Mutating a nanobody against the transcription antiterminator LicT

The target is LicT, possibly a single domain of it: MTYHLVNAKSDVAQVQETIQITNLINGIIDIIQLQYSMQLDTSSFNYSRFISHLRILLVRFLRNKHRDEAPLDPAMLGFMKIKYSKAYETADRIAIYLQAKMNWTLDTDDKFYLVLHIWRVTSRQEN

The starting nanobody, numbered sequentially rather than by an antibody scheme, is: QVQLVESGGGLVQPGGSLRLSCVDSRSISDFIIMNWYRQAPGKERELVAALFSDGAAFYADSVKGRFTISRDNAKNTVYLQMRDLKPEDTAVYYCNLYDIDYGRHGPWGQGTQVTVSS

A model of the two together, with the target as the first chain:
């Protein structure tokens, strides 16, 4: 009985987390597709990798986990703002969305990864 | 995981040149950024150059115009061509990659020592 009840609570929490994350991902995808005037290829390898990394990012925020990584050089983010400007702008819109929806604030490292993910999924869909 | 091995360091006079190599000992998937960092004694590790998967290159101001990062896909090797070397370039040089699948930098190698002495 106790094992069953513990598993039932874990299953419910996991389902609620999955639903919340899925809704956020759908919102993020909508922002990207609107910004790029394109439909992302949901069957592509790059799309699948993007979704996987989005889930990791969002779960980390939902659970308020610390990032244990060396900070990125701010000059790198400045370079990407110029070189990958459309992806950078899209990441800014997503940051606003997450702030409004969840009161989450993306740091520089989060934005850097998001820019790279957006750039990869929008420029290399054929993989 | 990915294991990177740096080589090509050595002792050189100011104004000299070296070419550093970074060889991936295993086949890796599509990584987004290959980086060169350096660390002088008593200093923080600093980014020197980065090569993005589309061929775009970033350089720190201190090395711009003197260093060139490049990649040979057939040899699975990333290079840092260093020209007009200066004593302040003396450091241990490390390559490292950002692989989107890992969500962070891959492991650091032991690096290769570059010493520029007058």
């Amino acid at each position: 009985m106790t094992y069953h009840l513990v598993n039932a609570k874990s299953d419910v929490a996991q389902v609620q987390e999955t639903i919340q994350i899925t809704n956020l991902i759908n919102g993020i995808i909508d922002i990207i597709q609107l910004q790029y005037s394109m439909q992302l290829d949901t069957s592509s390898f790059n799309y699948s990798r993007f979704i996987s990394h989005l889930r990791i990012l969002l779960v980390r925020f939902l659970r308020n986990k610390h990032r244990d990584e060396a900070p990125l050089d701010p000059a790198m983010l400045g370079f990407m703002k110029i070189k990958y400007s459309k992806a950078y702008e899209t990441a800014d819109r997503i940051a606003i969305y997450l702030q409004a929806k969840m009161n989450w604030t993306l740091d520089t490292d989060d934005k850097f990864y998001l820019v790279l993910h957006i750039w990869r999924v929008t420029s290399r869909q054929e993989n | 995981q990915v294991q990177l091995v740096e080589s090509g360091g050595g002792l050189v006079q100011p104004g000299g040149s070296l070419r550093l190599s970074c060889v991936d000992s295993r086949s890796i998937s599509d990584f987004i950024i290959m980086n060169w960092y350096r660390q002088a004694p008593g200093k923080e590790r600093e980014l020197v150059a980065a090569l993005f998967s589309d061929g775009a290159a970033f350089y720190a101001d201190s090395v711009k115009g003197r260093f060139t990062i490049s990649r040979d896909n057939a040899k699975n090797t990333v290079y840092l061509q260093m020209r007009d070397l200066k004593p302040e370039d003396t450091a241990v040089y490390y390559c490292n990659l950002y692989d989107i699948d890992y969500g962070r930098h891959g492991p650091w190698g032991q690096g290769t020592q570059v010493t520029v002495s007058s």

All structures and effects here come from computational prediction, not measurement, and real binding may differ.

The first step, D101Q/G103V, scores below the starting design. In the binder's CDR3, D101 forms a salt bridge with target R49 and a hydrogen bond to target H53. Neutral glutamine keeps only packing against that histidine. V103 adds contact with target R67 and D109, which perhaps cannot repay the lost charge pairing.

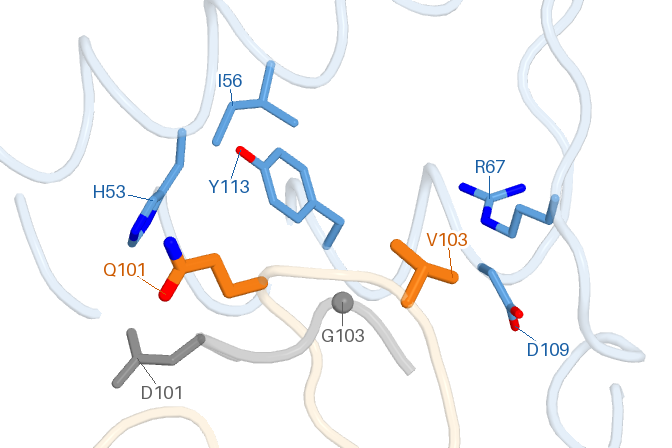
D101Q/G103V near target H53, R67 and D109, with old side chains in gray, new ones in orange and target residues in blue. Dashes in these pictures mark polar contacts in a single prediction; the text follows the consensus of the predictions, so the two can differ.

I33D/F58Y, also made on the starting design, is predicted to diminish binding. I33 in CDR1 lies against target F112 and L116, a nonpolar surface ill suited to a charge, and aspartate only grazes F112. In CDR2, F58 covers target A75, M76 and F79, whereas tyrosine retains just F79.

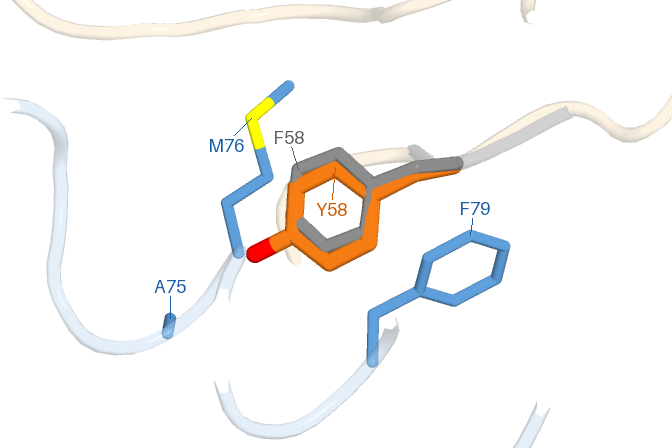
F58Y with target A75, M76 and F79.

For F52R/Y98N, the predicted effect is strongly negative. The binder's F52 sits among target M76, F79, M80, Y84 and L116, and its Y98 rests on target L72 and F112. The mutant cannot be placed reliably, so its contacts are unknown. Putting charged and polar groups on these hydrophobic patches is a plausible cause.

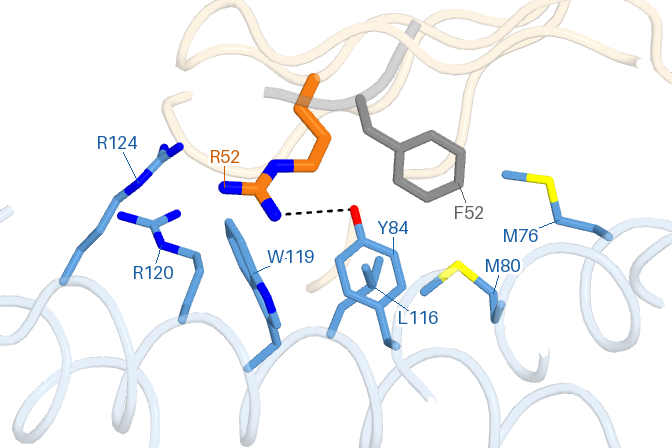
F52R with target M76, M80, Y84 and L116.

A57V/D101L gives a poorer predicted binder than the starting design. Binder position 57 only brushes target F79 with either side chain. L101 packs against target H53 and Y113 but can make neither the salt bridge nor the hydrogen bond of aspartate, suggesting that nonpolar contact is a weak substitute here.

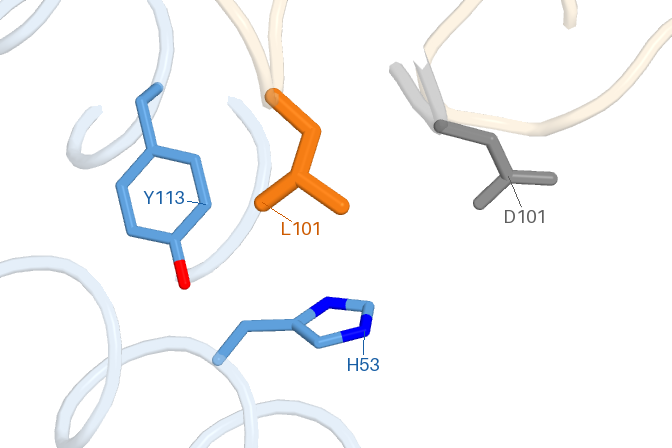
D101L with target H53 and Y113.

Y98F/H105Y is predicted to boost binding. In CDR3, F98 stays on target L72 and exchanges F112 for Y113. Where H105 has no lasting contact, tyrosine lies against target A70 and hydrogen-bonds to the backbone of target D73. The binder's G103 also gains a backbone-to-backbone hydrogen bond with that alanine. The pair may anchor CDR3 along this target loop, and both mutations are carried forward as the running best.

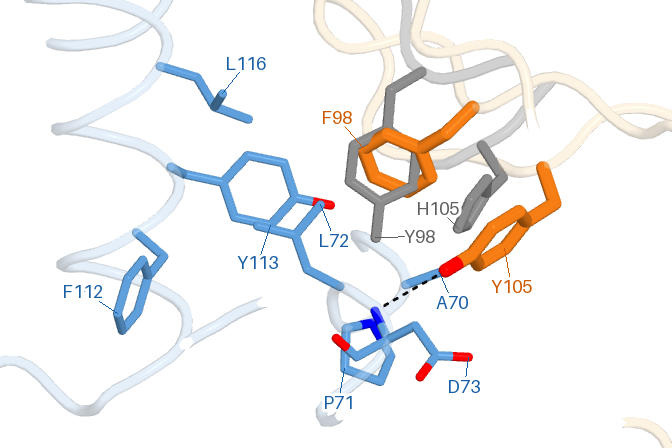
Y98F/H105Y with target A70, L72, D73, F112 and Y113.

The next step, D101F/Y105F, scores far below the running best. D101 by now pairs with both R49 and R120 of the target and hydrogen-bonds to its H53, while phenylalanine merely leans on R49. Without its hydroxyl, binder residue 105 loses its hold on the target loop, and the bond from binder G103 to target A70 disappears. Either set of losses could explain the drop.

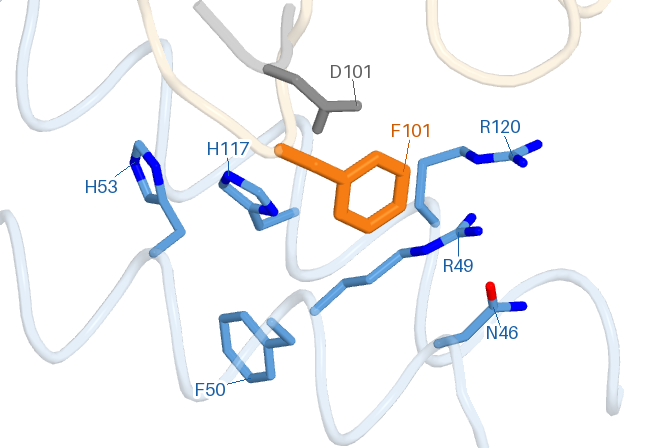
D101F with target R49, H53 and R120.

I33W/G103Y leaves predicted binding about unchanged. W33 reaches target L72, M76, M80 and L116, while Y103 spreads over target R67, F112, Y113 and L116 and hydrogen-bonds to D109. However, the backbone bond to target A70 goes, and binder F52 and D54 leave target Y84 for K83. Gains and losses seem to cancel, and neither mutation is kept.

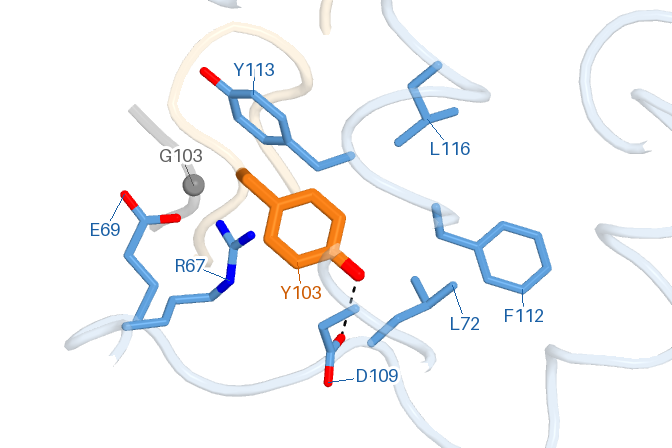
G103Y with target R67, D109, F112, Y113 and L116.

F31A/F58L is a much poorer predicted binder than the running best. F31 in CDR1 packs against target R120, a contact that alanine does not sustain. L58 touches the same three target residues as F58, but the binder's F52 slips off target M76 and its A56 off target K83. Smaller side chains may support the surrounding interface less well.

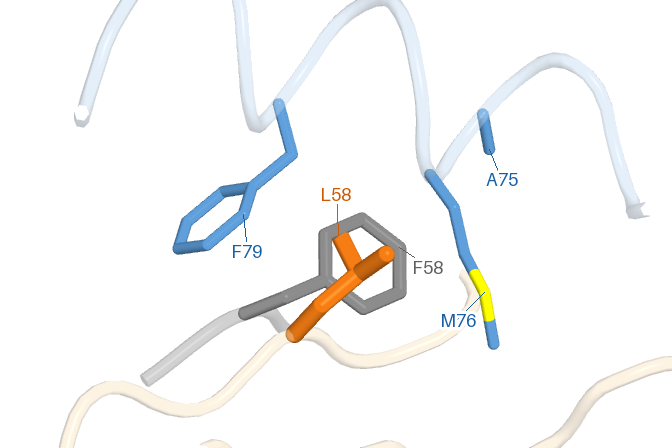
F58L with target A75, M76 and F79.

The predicted effect of A56D/G103L is negative. In CDR2, D56 adds a salt bridge to target K83, while L103 keeps the backbone bond to target A70 and gains contact with E69 and Y113. Yet binder D54 also turns to the lysine and abandons target Y84, and binder F52 loses target M76. The new charge pairs may come at the expense of a better CDR2 fit.

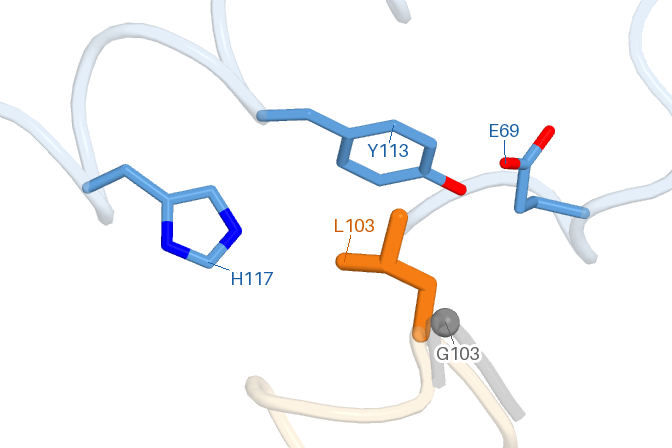
G103L with target E69, Y113 and H117.

F52W/F58W is predicted to diminish binding sharply. W52 gains target K83 and a hydrogen bond to Y84 but gives up M80, and W58 loses target M76. The whole binder shifts, and its D54 parts from target Y84 and W119. Two tryptophans are probably too bulky for the space the phenylalanines occupy.

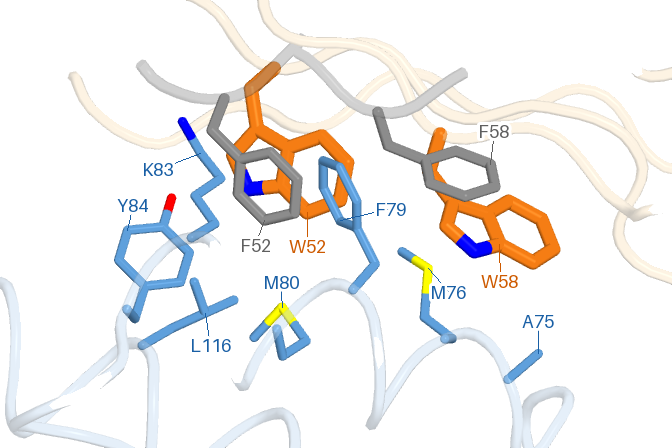
F52W/F58W with target M76, F79, M80, K83 and Y84.

S53P/Y102R scores above the running best. The binder's S53 in CDR2 hardly reaches target W119, but proline packs against it, as rigid proline rings often do with aromatics. Binder F31 joins this contact, and binder Y105 adds a hydrogen bond to the backbone of target P71. R102, like the tyrosine before it, only skims target E69, so contacts do not reveal its role. Both mutations enter the running best.

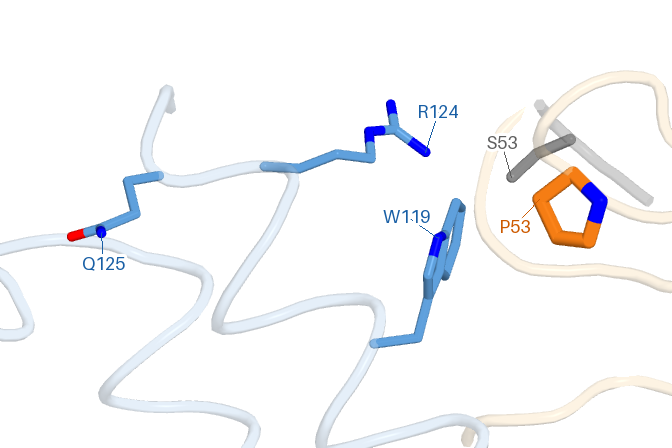
S53P with target W119, R124 and Q125.

With D54I/D101N, the predicted effect is strongly negative. I54 preserves packing on target Y84 and W119 but cannot hydrogen-bond to the tyrosine. N101 resembles aspartate in shape and hydrogen-bonds to target R120, yet both salt bridges and the bond to target H53 vanish. Charge probably matters at binder position 101, although the change at 54 may share the cost.

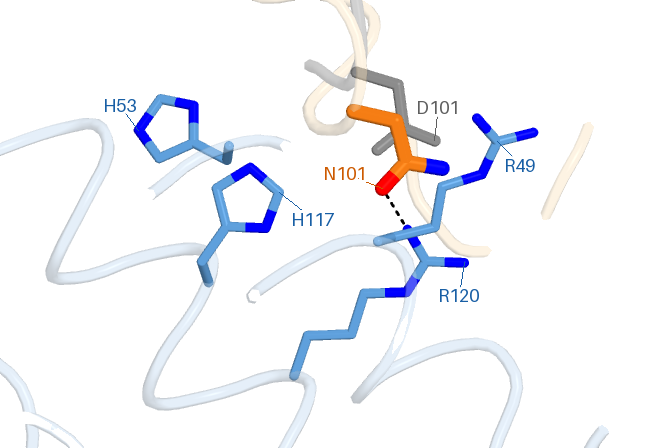
D101N with target R49, H53 and R120.

F31L/G103D scores far below the running best. The binder's F31 now spans target L116, W119 and R120, whereas leucine makes only glancing contacts. D103 trades the backbone bond with target A70 for hydrogen bonds to target H53 and H117. Binder D101 loses its own bond to that H53, so the two aspartates may compete.

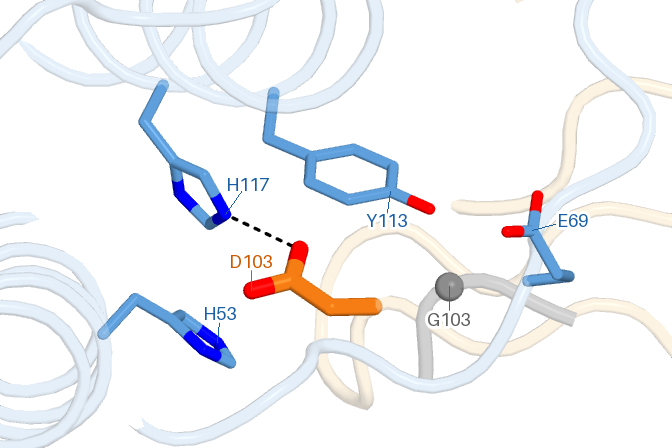
G103D with target H53, E69, Y113 and H117.

A56D/F58I makes a much poorer predicted binder. D56 again forms a salt bridge with target K83, but loses alanine's packing on that residue and F79. Branched I58 misses target A75, and framework Y37 of the binder loses a hydrogen bond to target D73. Close packing along this target helix seems to count for more than an added ion pair.

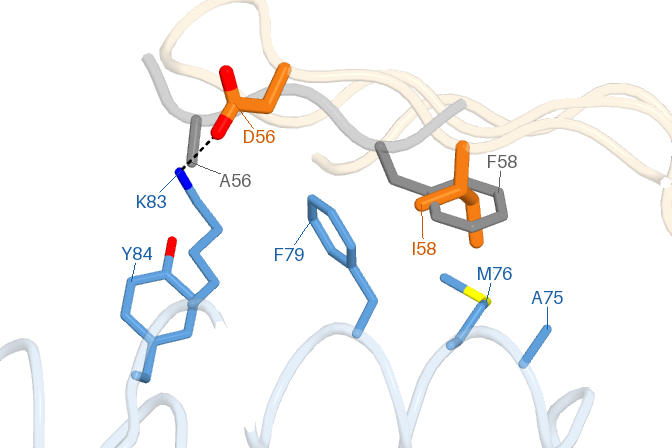
A56D/F58I with target A75, M76, F79 and K83.

F31L/F98L is predicted to diminish binding greatly. L31 touches target R49 and R120 but leaves L116 and W119. L98 adds target F112 and Y113 to its contact with L72, yet binder Y37, D101 and G103 each lose a hydrogen bond to the target. The aromatic rings may help position these other contacts.

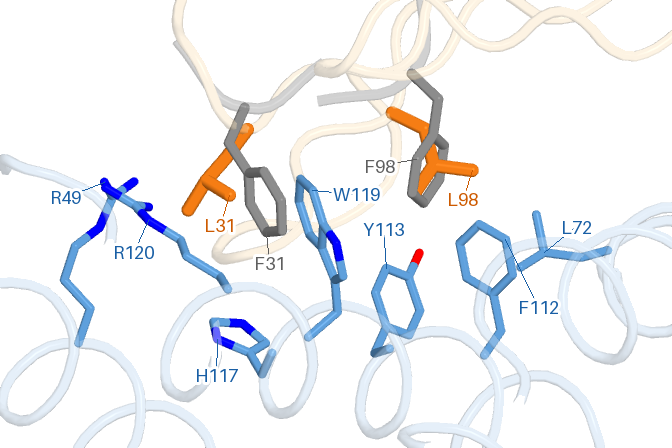
F31L/F98L with target R49, L72, F112, Y113, W119 and R120.

The best design overall carries S53P/Y98F/Y102R/H105Y and scores far above the start, with a confidently predicted interface: QVQLVESGGGLVQPGGSLRLSCVDSRSISDFIIMNWYRQAPGKERELVAALFPDGAAFYADSVKGRFTISRDNAKNTVYLQMRDLKPEDTAVYYCNLFDIDRGRYGPWGQGTQVTVSS

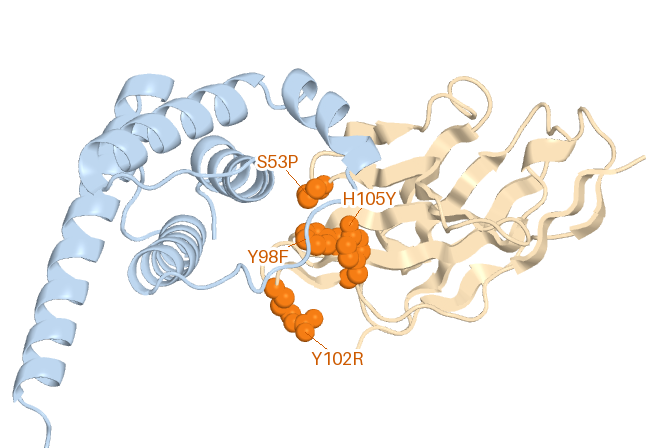
The final complex, with the target in pale blue, the binder in pale orange and the mutated side chains as orange spheres.

Because mutations come in pairs, each position's role is an inference. On the target's hydrophobic surface, the predictions favor phenylalanines of the binder: F52 and F58 around target M76 and F79, F31 against target L116, W119 and R120, and F98 on target L72. Beside them they favor a small A56 and a proline at binder position 53, facing target W119.

The favored polar anchors are binder D101, paired with target R49, R120 and H53, and binder D54, bonded to target Y84. The target loop from D68 to D73 is held by the binder's Y105 hydroxyl, G103 backbone, Y37 and R104, the last in a salt bridge. The predictions argue against neutralizing D101, resizing the phenylalanines, placing charge on the hydrophobic patches, or adding side-chain contacts that displace these anchors.